Side-chain swaps in a minibinder against a Bradyrhizobium autotransporter

The surface covered by the binder lay near the N-terminus of the target sequence, where short strands and loops presented open backbone, a tryptophan and neighbouring tyrosines. The target was an autotransporter outer membrane beta-barrel domain-containing protein from Bradyrhizobium, possibly just one domain of it, and the binder had 63 residues. All structures and binding effects described here were computed, not measured.

Target sequence: MNAGGVQIDWGAASATIVNGGVQYVYGSATGTTVLSGTQHVQAGGSADDTTIGSGALAFVHAGGTIDDVIFAGPNASLVLAQASAFTGTISGWQDHDSLDLGDILFSDGLTSMAYAQNGDNTGGTLTVSDGAHVATLHLLGQYSAADFALSSDGHGGTLITDPAVAQQAQLAPALHG

Starting binder: NVEIKITFADPEINAEFAARLKEFLQENPEALDYLDELPDEAPESEEEFDEFMKEFLRRIRRR

Backbone model:
């Protein structure tokens, strides 16, 4: 029913443009641009140089791997089911972009965050821990700890957003009847 | 009709098995909701493709 197409790849895809559709990566994908829609990186699959546009999603399932990610618009989302295994880089993080750390349990008082900009000011390291698992996120660009807030992803994991988005979520009650 | 592009790991057999899977998905659009449950190893023979499809159908039916 959706207008976009579907690509399913067990081989090697390069320079794919997802425009309102879905890409499933069982093999490898390099240089995918998700203008809108979703990239799924499946168990055993790998992606590198993925660009996530406005409102677009990259979802890395357990056993999948993603290296370099570029947020290229507002409300871009990256989901890492095994964020503790992430070794790539993230650039272009802007307002309302989000990163979901599926294996980092969210709990007030247990889940912690620390950010350190490197000395040459080209990037920094955002570290998020629940005491058992640690996600180490290498960011390119210039950030501060105040740019990020932690909240629940609704499934037990940790969502990283900007403080304005997290503050609005705290004020909006759940309306599920 | 959803536009579907399928790439398997062996380009010499890619078009044959890709065309058959594409035809199945076009004829069974409800299967498009289960593309994250396709088998993770590409089929490289007729026997492997038969097992690939049996496994996919088993996963769909568990739903």
């Amino acid at each position: 029913m959706n207008a976009g197409g579907v690509q399913i790849d067990w081989g090697a895809a390069s320079a794919t443009i997802v425009n309102g559709g879905v890409q499933y990566v069982y093999g490898s994908a390099t240089g995918t641009t998700v203008l809108s829609g979703t990239q799924h990186v499946q168990a055993g699959g790998s992606a590198d140089d993925t660009t996530i546009g406005s409102g677009a999603l990259a979802f890395v399932h357990a056993g999948g791997t993603i290296d370099d990610v570029i947020f290229a618009g507002p409300n871009a989302s990256l989901v890492l089911a095994q964020a503790s295994a992430f070794t790539g880089t993230i650039s272009g993080w802007q307002d309302h972009d989000s990163l979901d750390l599926g294996d980092i349990l969210f709990s007030d008082g247990l889940t912690s965050m620390a950010y350190a900009q490197n000395g040459d000011n080209t990037g920094g390291t955002l570290t998020v821990s629940d005491g058992a698992h640690v996600a180490t996120l290498h960011l390119l660009g210039q950030y501060s700890a105040a740019d990020f807030a932690l909240s629940s992803d609704g499934h037990g994991g940790t969502l990283i957003t900007d403080p304005a988005v997290a503050q609005q979520a705290q004020l909006a009650p759940a309306l599920h009847g | 009709n959803v536009e579907i592009k399928i790439t398997f790991a062996d380009p010499e057999i890619n078009a044959e098995f890709a065309a058959r899977l594409k035809e199945f998905l076009q004829e069974n659009p409800e299967a498009l909701d289960y593309l994250d449950e396709l088998p993770d190893e590409a089929p490289e023979s007729e026997e492997e493709f038969d097992e690939f499809m049996k496994e996919f159908l088993r996963r769909i039916r568990r739903r």

At the start, binder Glu3, Lys5 and Thr7 paired backbone to backbone with target Val6, Ile8 and Trp10. A binder loop containing Leu35, Asp36 and Leu38 ran past target Tyr24, Tyr26 and Gln42. Binder Ile6, Phe8, Leu21, Leu38, Ala42 and Phe52 gathered around target Trp10.

The first variant changed binder Ala9 to Pro, and it was predicted to outperform the starting design. In the loop just beyond the binder's strand, alanine had only grazed target Trp10 and Gly11. Proline packed against Trp10, and binder Thr7 gained contact with target Asp9. The proline ring probably added nonpolar surface while stiffening the strand's exit. This became the best design so far.

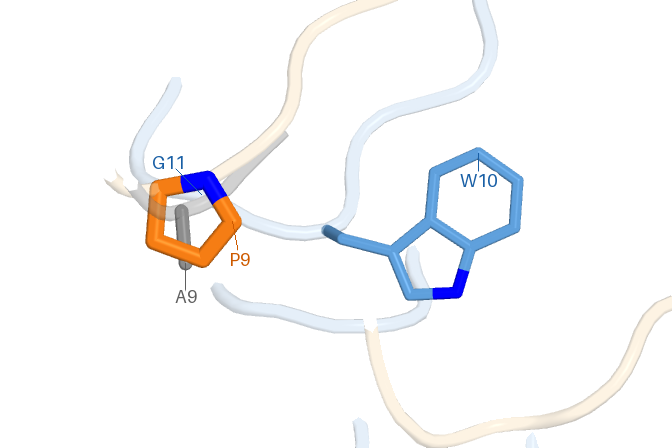
Binder Ala9 to Pro beside target Trp10 and Gly11, with the old side chain in gray, the new one in orange and target residues in blue. Dashes in these pictures mark polar contacts in a single prediction; the text goes by what most predictions agree on, which may be fewer bonds.

Changing binder Ile4 to Leu, Leu21 to Glu, Leu32 to Met and Leu35 to Met together brought a large predicted loss of binding. No reliable placement on the target emerged. Leu21, in the first helix, had rested on target Trp10, and Leu35 on target Val6, Ile8 and Tyr24, while the other positions had been marginal. A charge beside the tryptophan was a plausible cause, but the swaps could not be separated, and all were dropped.

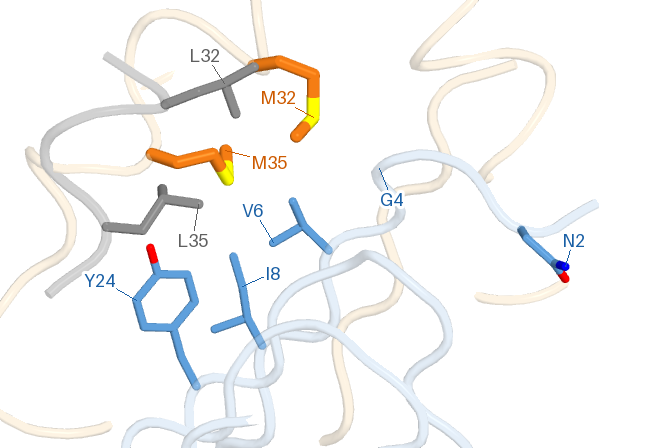
Binder Leu35 to Met and Leu32 to Met, with target Asn2, Gly4, Val6, Ile8 and Tyr24.

With binder Leu25 changed to Val, computed affinity fell far below that of the best design so far. This first-helix leucine had just reached target Ile8, and valine made no lasting contact. Binder Leu35 also lost target Val6, and binder Asp40 lost target Tyr26, although contacts formed elsewhere. These shifts hardly explained so large a drop. Valine, shorter and less suited to helices, may have weakened the core behind the interface.

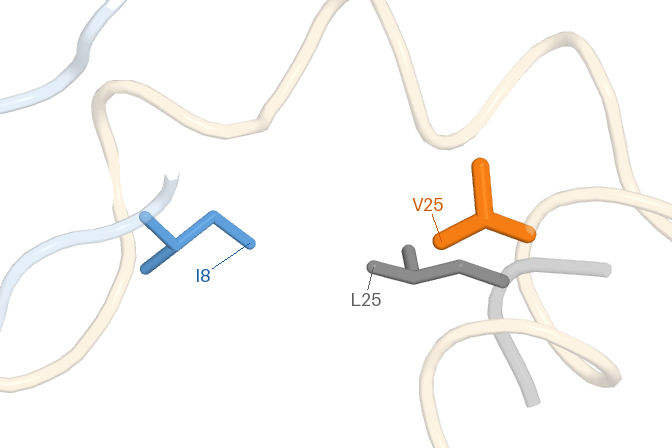
Binder Leu25 to Val near target Ile8.

The binder bearing Lys5 to Glu was expected to hold the target about as tightly as the best design so far. Both residues made the same backbone hydrogen bonds to target Val6 and Ile8, as suits a strand position that pairs through its main chain. Glutamate added packing on target Gln7, while small gains and losses elsewhere seemed to cancel. The swap was not kept at this stage.

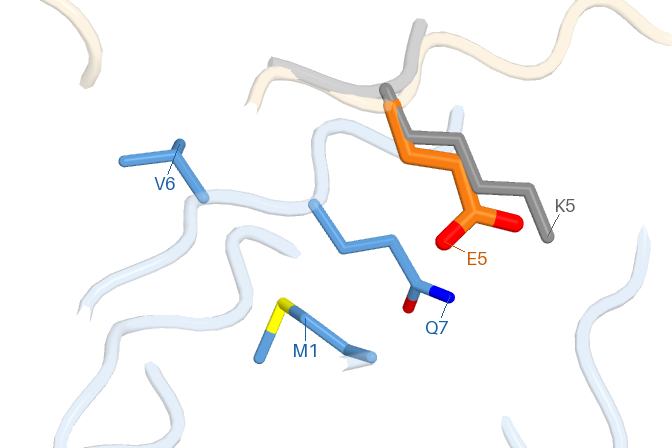
Binder Lys5 to Glu, with target Met1, Val6 and Gln7.

A set of binder swaps, Val2 to Asp, Phe8 to Tyr, Leu38 to Val and Asp40 to Glu, was predicted to fall well short of the best design so far. Phe8 had packed on target Trp10, whereas tyrosine only brushed it. Val38 kept the leucine's contacts with target Ile8, Trp10 and Tyr26, Glu40 still lay against Tyr26, and position 2 stayed peripheral. Looser packing around the tryptophan may have contributed, but no single swap could be blamed.

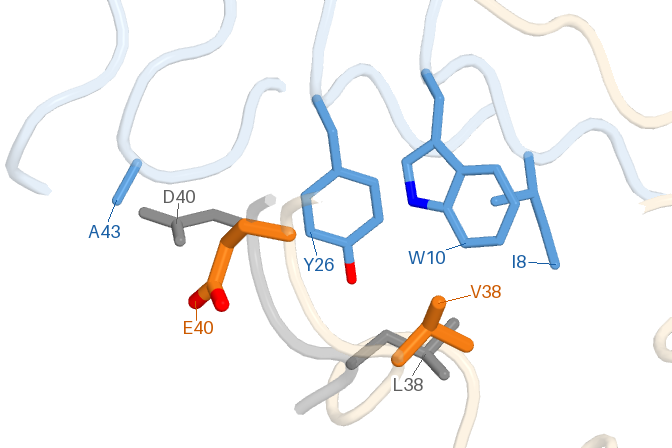
Binder Leu38 to Val and Asp40 to Glu, with target Ile8, Trp10, Tyr26 and Ala43.

When binder Phe52 was changed to Lys, the modelled result was a large loss of binding. Phenylalanine had reached from the third helix to target Trp10, and lysine found no stable contact. A flexible, charged chain was probably a poor substitute for a broad nonpolar ring there. New hydrogen bonds from binder Thr7 to target Asp9 and Gly11 did not compensate.

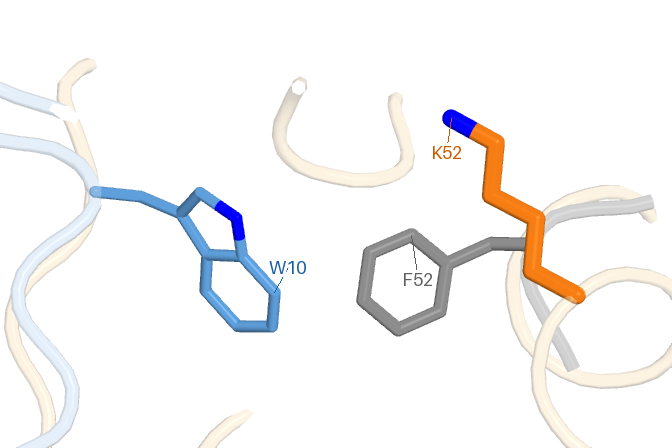
Binder Phe52 to Lys near target Trp10.

In silico, changing binder Val2 to Ile left affinity about level with the best design so far. Valine, near the binder's N-terminus, had lightly touched target Asn2, Gly5 and Val6. Isoleucine settled against target Gly4, and binder Glu3 met target Met1, but binder Asp36 and Asp40 lost packing on the target tyrosines. The extra bulk appeared to buy little at this edge, and valine stayed.

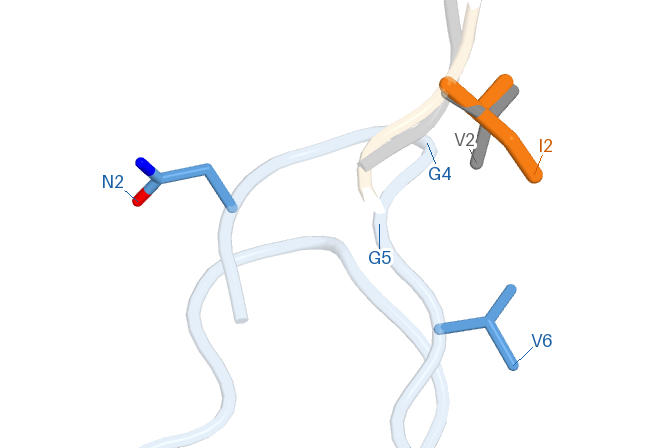
Binder Val2 to Ile, with target Asn2, Gly4, Gly5 and Val6.

The binder bearing Phe52 to Val was predicted to engage the target less tightly than the best design so far. Like lysine, valine failed to hold contact with target Trp10, though the penalty was smaller. Taken together, the two variants suggested that nonpolar character helped here, but that the side chain also needed enough size to reach the tryptophan. Phe52 was retained.

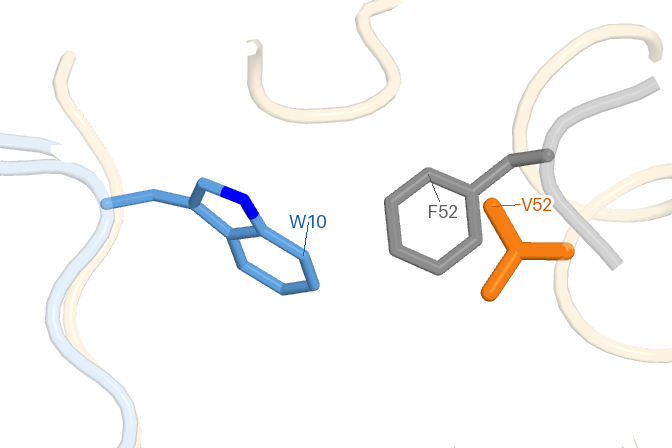
Binder Phe52 to Val near target Trp10.

Swapping binder Pro39 to Ile left the design far behind the best so far in predicted binding. Proline had made a backbone hydrogen bond to target Trp10, and with isoleucine the binder had no dependable pose. Isoleucine has the same backbone carbonyl to offer, so proline's contribution was probably to shape the loop and aim that group.

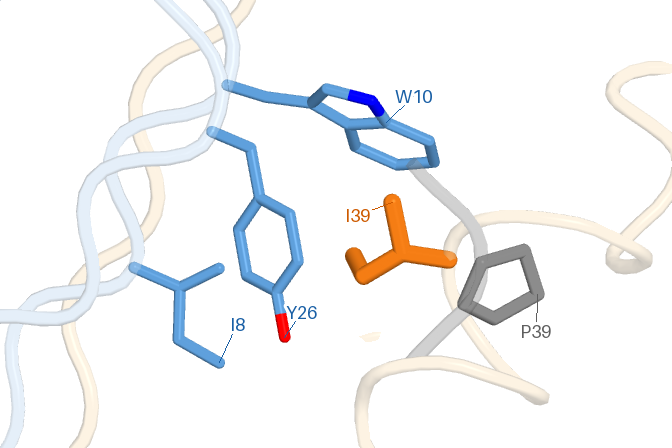
Binder Pro39 to Ile, with target Ile8, Trp10 and Tyr26.

Changing binder Ile4 to Phe made essentially no difference to predicted binding. From the binder's strand, the larger ring packed on target Val6, which isoleucine had only skimmed. However, binder Leu35 lost Val6, and binder Ile6 shifted its packing from target Trp10 to Ile8. The swap seemed to redistribute contact without improving the fit, and it was not kept.

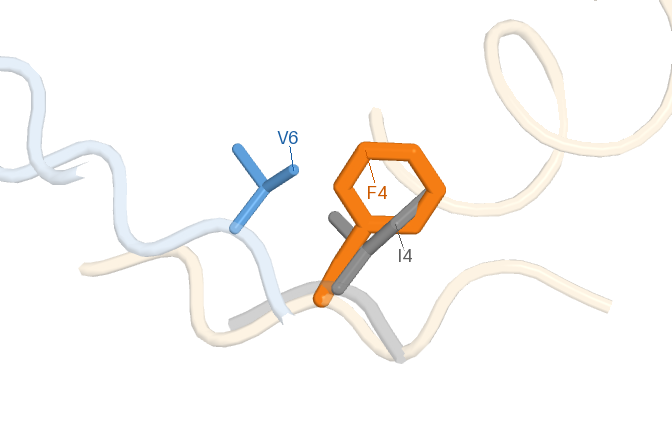
Binder Ile4 to Phe beside target Val6.

For binder Pro39 to Trp, computed affinity declined steeply relative to the best design so far. Again no trustworthy pose was found, so the backbone bond to target Trp10 could not be confirmed. That both a branched and an aromatic replacement fared so poorly supported the inference that this loop relied on proline's compact, constrained shape.

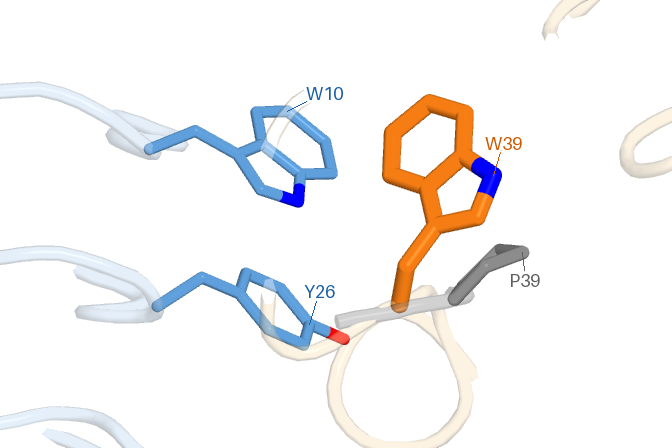
Binder Pro39 to Trp, with the variant laid onto the earlier design's pose near target Trp10 and Tyr26.

A binder combining Val2 to Glu, Ile4 to Leu, Leu21 to Phe and Asp40 to Asn was expected to bind less tightly than the best design so far. Glu2 remained peripheral, and Phe21 kept the contact with target Trp10. Leu4 packed on target Val6 while binder Leu35 lost it, the same exchange seen with Phe4. Asn40 traded packing on target Tyr26 for a hydrogen bond to the backbone of target Ala43. These contacts did not clearly explain the decline, and the set was dropped.

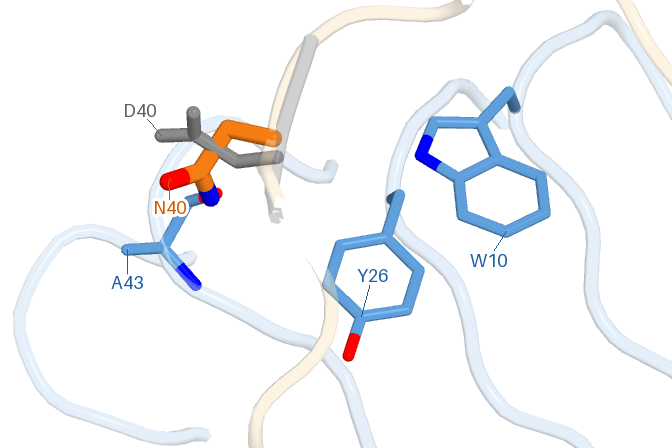
Binder Asp40 to Asn, with target Trp10, Tyr26 and Ala43.

The swap of binder Thr7 to Leu was predicted to outperform the best design so far. Threonine had paired with the backbone of target Ile8 and Trp10 and packed on target Asp9. Leucine kept all of this, spread onto target Gln7 and Ala13, and added a backbone bond to target Gly11. That bond had also appeared in unimproved variants, so broader side-chain coverage of the target's strands was the likelier benefit. Although binder Asp36 and Asp40 lost packing on the target tyrosines, Leu7 was carried forward with Pro9.

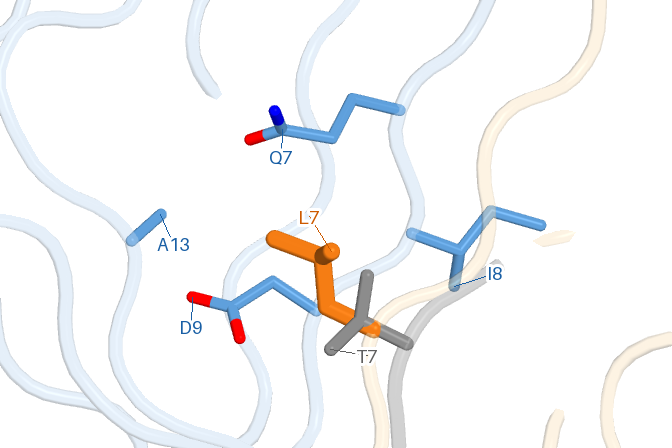
Binder Thr7 to Leu, with target Gln7, Ile8, Asp9 and Ala13.

Changing binder Asp36 to Tyr resulted in a predicted loss of binding. The loop's backbone hydrogen bond to target Gln42 survived, and binder Asp40 regained target Tyr26, so the contacts did not account for the outcome. The ring gained no packing of its own, and a small polar residue may simply have suited this loop better. Asp36 stayed.

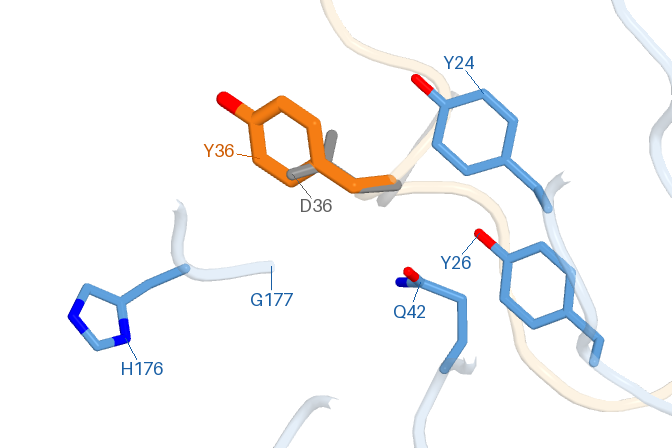
Binder Asp36 to Tyr, with target Tyr24, Tyr26, Gln42, His176 and Gly177.

With binder Glu3 to Asp, Lys5 to Glu, Asp40 to Ser and Glu41 to Lys, computed affinity improved over the best design so far. Asp3 kept its backbone pairing with target Val6 and now hydrogen-bonded to and packed on target Asn2. Glu5 likewise kept its pairing while bonding to and packing on target Gln7. Ser40 and Lys41 stayed at the fringe like their predecessors, and binder Leu35 lost target Val6. Carboxylates are good partners for side-chain amides, which may explain the gain, but Lys5 to Glu alone had been neutral in an earlier background. The credit belonged to the set, and all four swaps were kept.

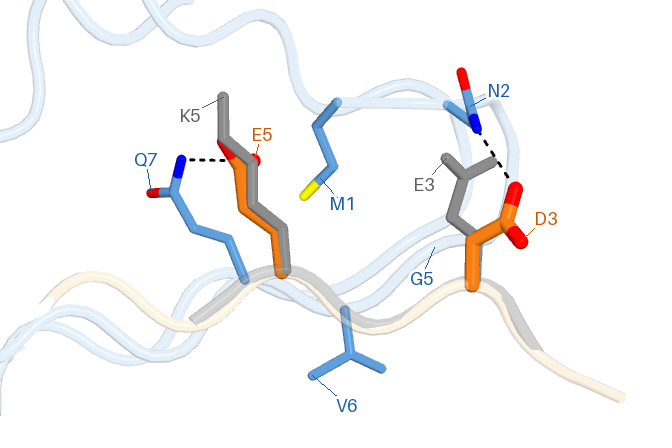
Binder Lys5 to Glu and Glu3 to Asp, with target Met1, Asn2, Gly5, Val6 and Gln7.

The binder bearing Glu5 to Lys, Ile6 to Val, Leu25 to Glu and Leu35 to Lys was predicted to engage the target far less tightly than the best design so far. It had no convincing pose. The swaps removed the glutamate that bonded to target Gln7, shortened a side chain lying on target Trp10, and put charges where leucines had faced target Ile8 and Tyr24. Burying those charges was probably costly, though this was not tested separately.

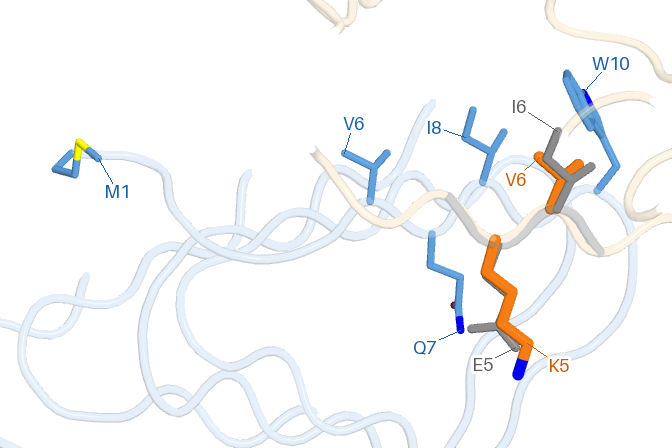
Binder Glu5 to Lys and Ile6 to Val, with target Met1, Val6, Gln7, Ile8 and Trp10.

Binder Asp36 to Pro trailed the best design so far by a wide margin in predicted binding. The backbone hydrogen bond to target Gln42 disappeared, leaving only glancing contact with Gln42 and Tyr26, and binder Leu7 lost its packing on target Gln7. Proline's restricted backbone probably distorted this stretch of loop, which would explain why it cost more than tyrosine had. The swap was discarded.

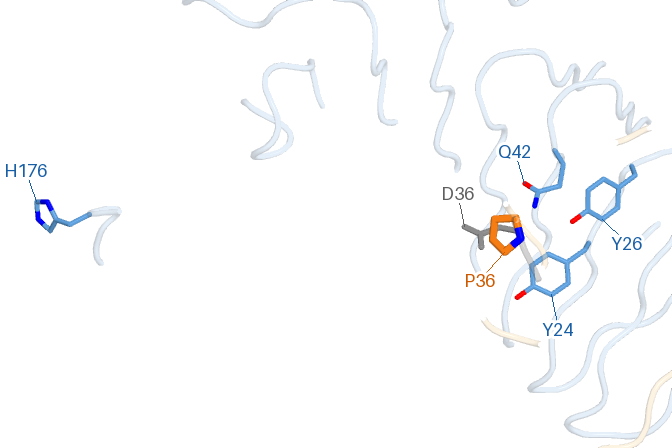
Binder Asp36 to Pro, with target Tyr24, Tyr26, Gln42 and His176.

The best design overall carried Glu3 to Asp, Lys5 to Glu, Thr7 to Leu, Ala9 to Pro, Asp40 to Ser and Glu41 to Lys. It was predicted to bind far better than the starting design, with a confidently modelled interface.

Final binder: NVDIEILFPDPEINAEFAARLKEFLQENPEALDYLDELPSKAPESEEEFDEFMKEFLRRIRRR

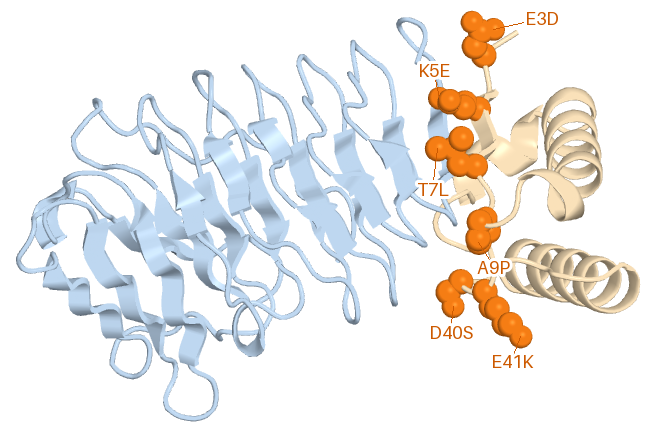
The whole final complex, with the target in pale blue, the binder in pale orange and side chains that differ from the start as orange spheres.

The predictions favored a binder that paired its strand with the backbone of target Val6, Ile8, Trp10 and Gly11 and enclosed Trp10 in nonpolar side chains. Binder Ile6, Phe8, Pro9, Leu21, Leu38, Ala42 and Phe52 formed that enclosure, with the clearest support for proline at 9 and a large hydrophobic residue at 52. Along the strand, they favored leucine at 7 over target Gln7, Asp9 and Ala13 and, as part of a set, acidic residues at 3 and 5 facing target Asn2 and Gln7. In the binder's loop, Leu35 and Leu38 covered target Ile8 and the tyrosines, while Asp36 and Pro39 supplied backbone bonds to target Gln42 and Trp10. Extra bulk at binder positions 2 and 4 offered no predicted gain. The changes to avoid were shrinking Leu25 or Phe52, replacing Pro39, putting tyrosine or proline at 36, and introducing charge at 52 or, on the less certain evidence of combined swaps, at 21, 25 and 35.